Researcher: The target is a DsrH/TusB family sulfur metabolism protein from an unclassified Psychrosphaera: MTTTNSLHILFTSDQWNNVKQLLSSGDKVVFTQDAVYRLPTIKPIDNISFFARELDCSARHIRENEHFEMINDLQWVEFCESANNILSW

The starting nanobody, numbered sequentially, is: QVQLQESGGGLVQAGDSLRLSCAASGRTFSILGIGWFRQAPGKEREFVAGIRWVTGKTHYADFVKGRFTISRDNVKNTVYLQMNSLKPEDTAVYYCAALRRHSKLDPEEEYDYWGQGTQVTVSS

Modeller: All structures and outcomes here come from prediction, so real binding may differ.

Researcher: What does S30I do in the binder's CDR1?

Modeller: It is predicted to be advantageous and becomes the parent. Both serine and isoleucine rest against target N47, but the larger, nonpolar side chain may cover it better.

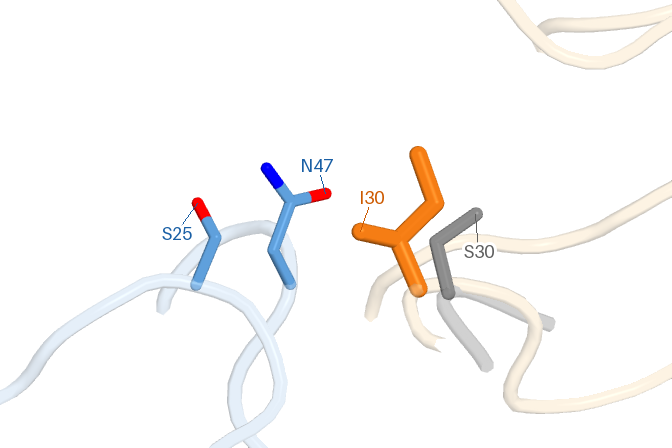
S30I beside target S25 and N47, with the old side chain gray, the new one orange and target residues blue. These views use one predicted model apiece and draw its polar contacts as dashes; the discussion ignores those that don't recur across predictions.

Researcher: And H102N in CDR3?

Modeller: This mutant outperforms the parent in silico and replaces it. Histidine lies against target S49, F50, H67 and E69 and hydrogen-bonds to the last three. Asparagine keeps only the bond to F50's backbone and the packing on H67, while binder S103 gains a backbone-to-backbone hydrogen bond with target E66. The smaller residue may let the loop settle.

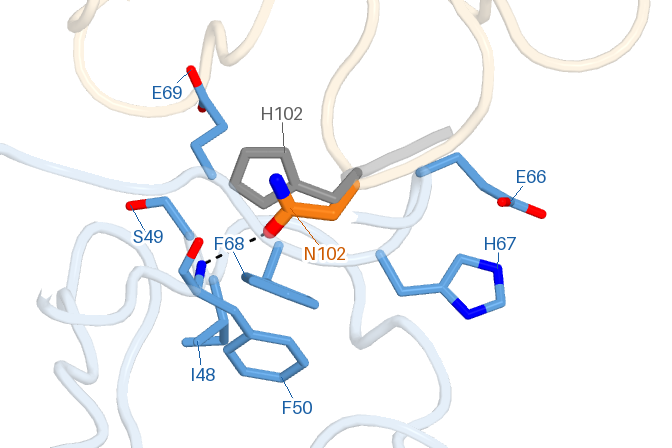
H102N near target S49, F50, H67 and E69.

Researcher: What about T55I in CDR2?

Modeller: It is strongly disfavored by the calculation. Isoleucine keeps the contacts with target F51 and E69 and reaches F79, but lacks threonine's hydroxyl for hydrogen-bonding to E69. The bonds from binder N102 to F50 and S103 to E66 also disappear, suggesting that T55 helps position the wider interface.

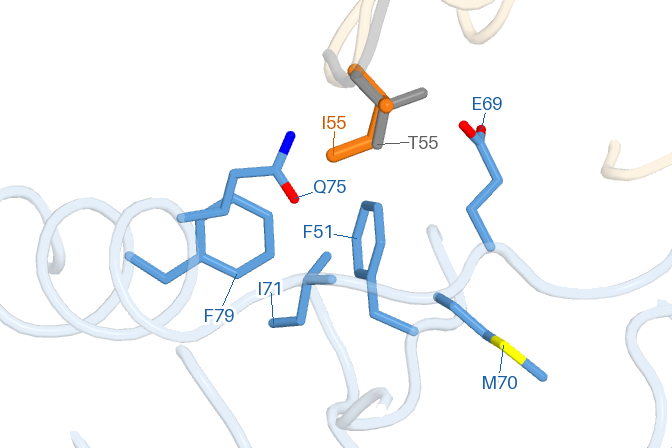
T55I near target F51, E69 and F79.

Researcher: How does R100L in CDR3 fare?

Modeller: It is predicted to destabilize the complex greatly. Arginine packs against target D46, forms a salt bridge with it and hydrogen-bonds to N47. Leucine retains only the backbone-to-backbone bond with N47, and binder F29 loses touch with target S25. A hydrocarbon side chain seems ill suited to this polar loop.

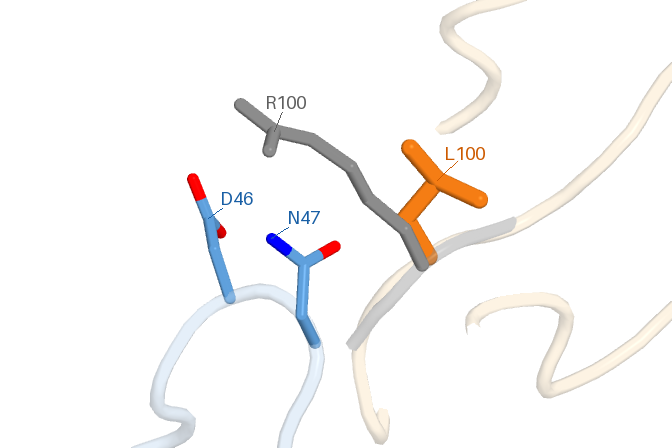
R100L beside target D46 and N47.

Researcher: Suppose we take I30S+N102E?

Modeller: That is far inferior by the score. The model cannot place this mutant reliably, so its contacts are unknown. Serine undoes an earlier gain, and glutamate might be repelled by target E66 and E69, but their shares of the damage cannot be separated.

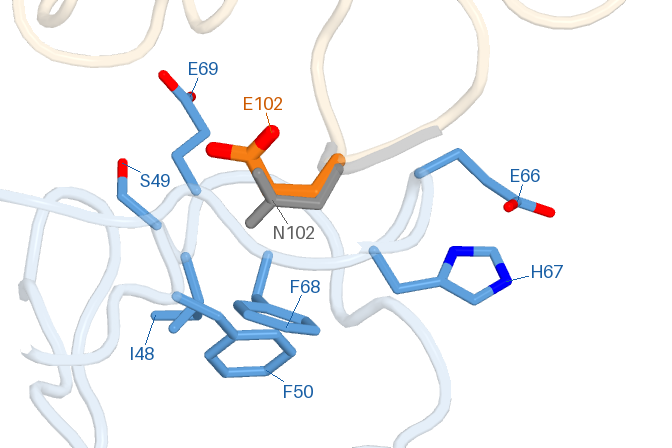
N102E near target F50, E66, H67 and E69.

Researcher: What happens with K57R in CDR2?

Modeller: It is predicted to be tolerated, with no real gain, so lysine stays. Lysine's salt bridge with target E64 gives way to a hydrogen bond from arginine to the backbone of M70. One polar contact may offset the other.

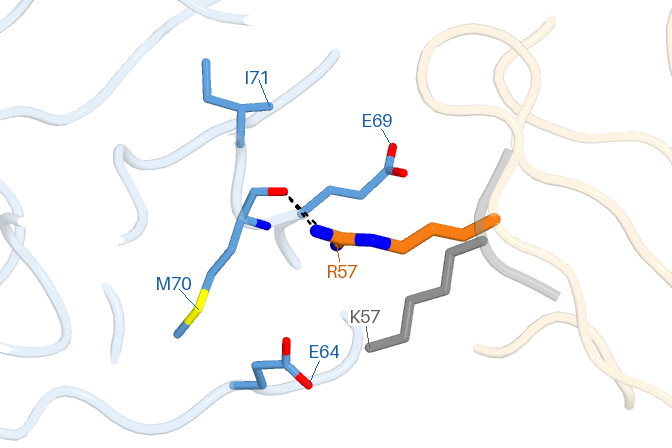
K57R near target E64 and M70.

Researcher: And R52K, in the same loop?

Modeller: It scores about level with the parent and is not adopted. Both residues lie against target E69, and either long, positive side chain appears to suit that acidic neighbor.

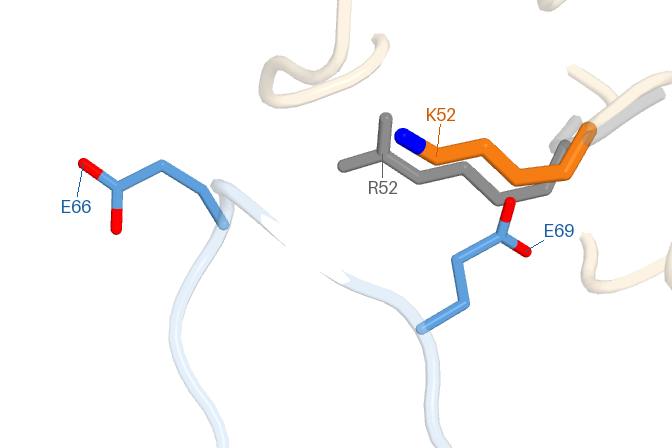
R52K near target E66 and E69.

Researcher: What does R100E do?

Modeller: It underperforms badly in silico. Glutamate packs against target D46 and N47 and keeps the backbone bond with N47, but the salt bridge is replaced by two negative charges close together, which probably repel.

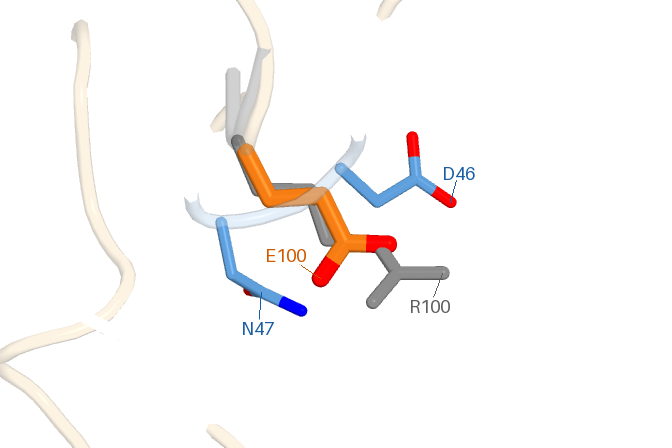
R100E beside target D46 and N47.

Researcher: How about I30V+S103R?

Modeller: The calculation disfavors the pair. Valine still touches target N47, with less bulk. In CDR3, arginine contacts target P44, but the backbone bond that serine makes with E66 is gone. That loss could matter, though either substitution may be responsible.

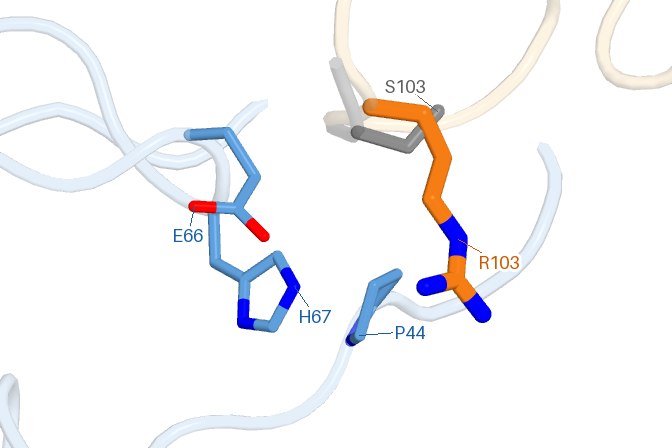
S103R near target P44, E66 and H67.

Researcher: And R52E+T55N?

Modeller: This is predicted to be very damaging. No dependable binding arrangement emerges, so any explanation rests on the parent, where both positions contact target E69. Glutamate would bring a like charge near it, and asparagine might not reproduce threonine's hydrogen bond. Neither can be singled out.

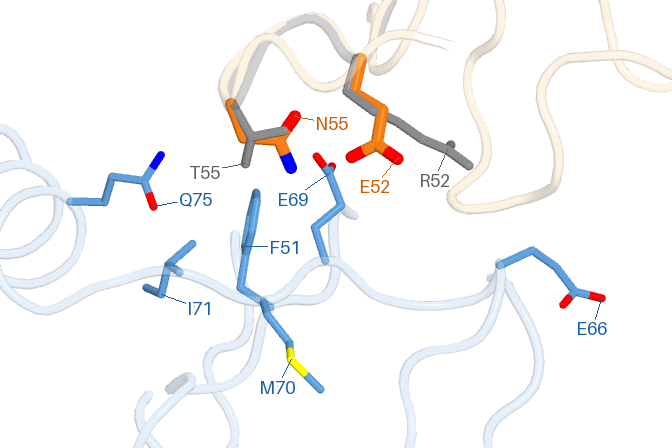
R52E+T55N laid onto the parent's pose, near target F51, E66 and E69.

Researcher: What about V54Y in CDR2?

Modeller: It is predicted to stabilize the complex, and becomes the parent. Valine sits against target F51 and F79, and tyrosine keeps both while reaching K28. Its broad ring plausibly covers more of this aromatic patch and the lysine's hydrocarbon stem.

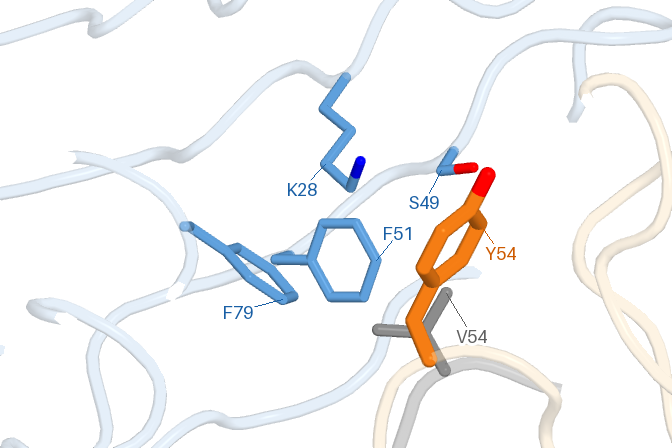
V54Y near target K28, F51 and F79.

Researcher: How does R101H in CDR3 compare?

Modeller: It is inferior by the score. Histidine stays against target P44, but offers D46 a hydrogen bond in place of arginine's packing and salt bridge. Being shorter and mostly uncharged, it is probably a poorer partner for aspartate.

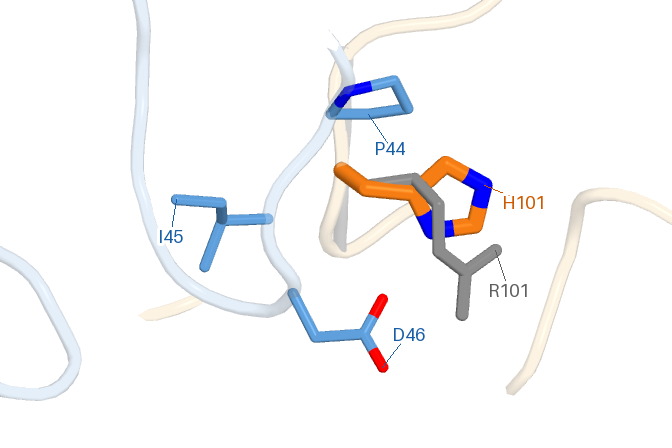
R101H beside target P44 and D46.

Researcher: And R100T?

Modeller: It underperforms the parent in silico. Threonine preserves the hydrogen bonding to target N47 but loses D46. Binder F29 also shifts from target S25 to T3, and binder T55 leaves F51. The retained bonding may explain why the drop is milder than with leucine or glutamate.

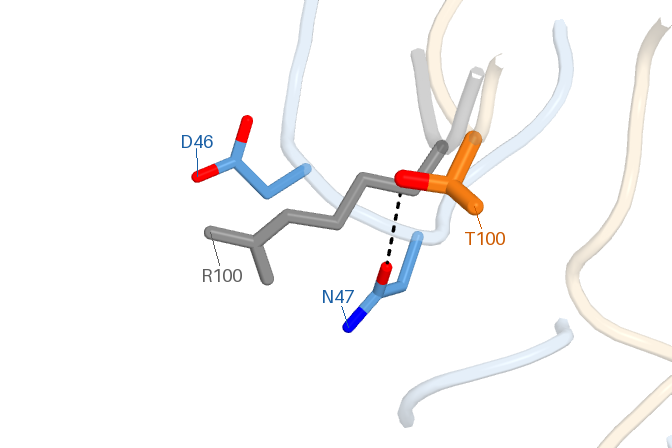
R100T beside target D46 and N47.

Researcher: What happens with I30H+R100Q?

Modeller: The calculation disfavors it heavily. Histidine touches target S25 and N47 and hydrogen-bonds to N47, but glutamine only grazes N47 and gives up arginine's salt bridge and hydrogen bonds. Binder F29 loses S25 too. This fits the other losses at position 100, although histidine may contribute.

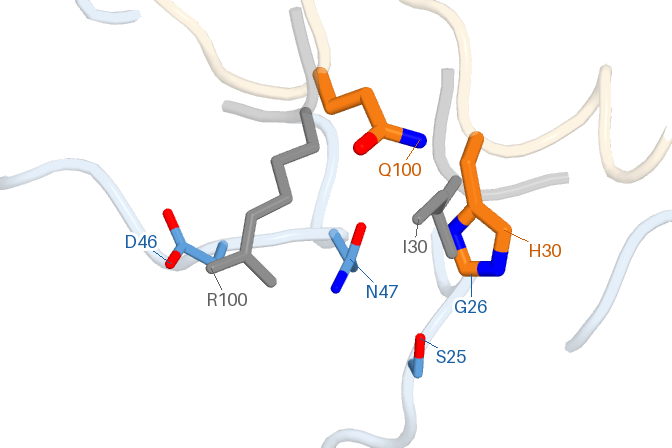
I30H+R100Q near target S25, D46 and N47.

Researcher: What about I30W?

Modeller: It is predicted to be damaging. Tryptophan keeps the contact with target N47 and extends to S25, while binder F29 loses its own contact there. The large ring may crowd out its neighbor.

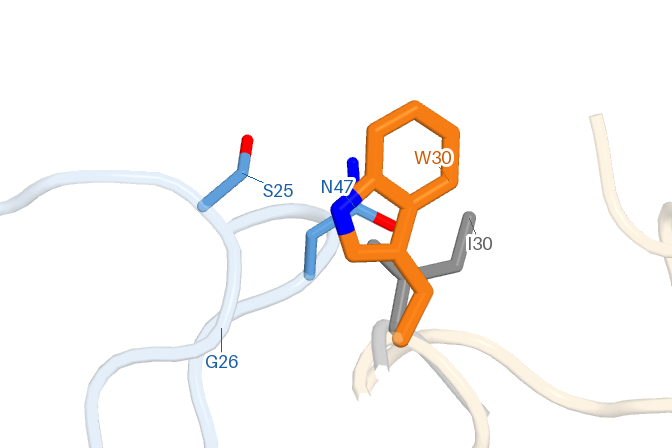
I30W near target S25, G26 and N47.

Researcher: And L32I+K104R?

Modeller: This mutant is superior by the score and is carried forward. In CDR1, isoleucine rests on target S49 as leucine does, and in CDR3, arginine lies against E66 as lysine does. The unchanged contacts do not explain the gain, and neither substitution can take the credit alone.

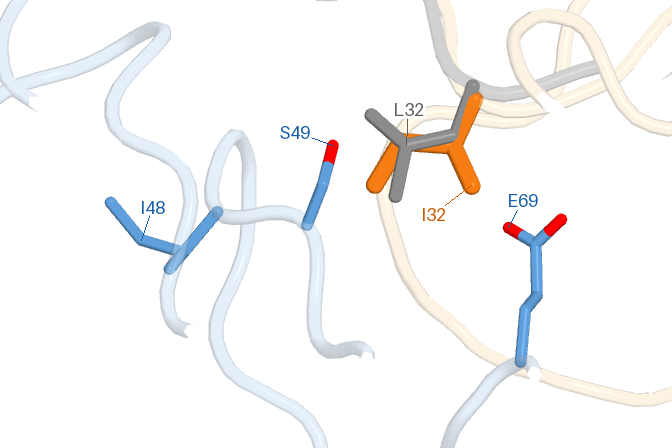
L32I near target I48, S49 and E69.

Researcher: Which design is best overall?

Modeller: That one, which carries S30I+L32I+V54Y+H102N+K104R. It far outperforms the starting nanobody in silico, and its interface is predicted with confidence.

Its sequence is: QVQLQESGGGLVQAGDSLRLSCAASGRTFIIIGIGWFRQAPGKEREFVAGIRWYTGKTHYADFVKGRFTISRDNVKNTVYLQMNSLKPEDTAVYYCAALRRNSRLDPEEEYDYWGQGTQVTVSS

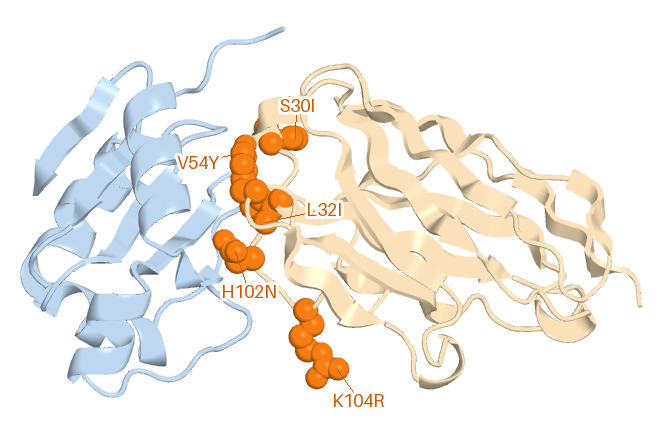
The final complex, with the target pale blue, the binder pale orange and side chains that differ from the start as orange spheres.

Researcher: What does this target want from a binder?

Modeller: The predictions favor positive side chains facing its acidic residues, above all binder R100 and R101 at target D46, with R100 also hydrogen-bonding to N47. Lysine and arginine serve about equally at binder positions 52 and 57, and R104 lies against target E66.

They favor compact polar residues where hydrogen bonds appear to set the fit: binder T55 at target E69, N102 at F50's backbone and, in the final model, E69, and S103 pairing backbones with E66. For packing, they favor tyrosine at binder position 54 over target F51 and F79, and a mid-sized hydrophobic residue at 30 against N47, with binder F29 and I32 resting on target S25 and S49.

The calculations argue against replacing either arginine at D46, trading T55's hydroxyl for hydrocarbon, or putting a residue as bulky as tryptophan at 30. Negative charge facing D46 is disfavored, and probably near E69 too, though that evidence comes only from double mutants.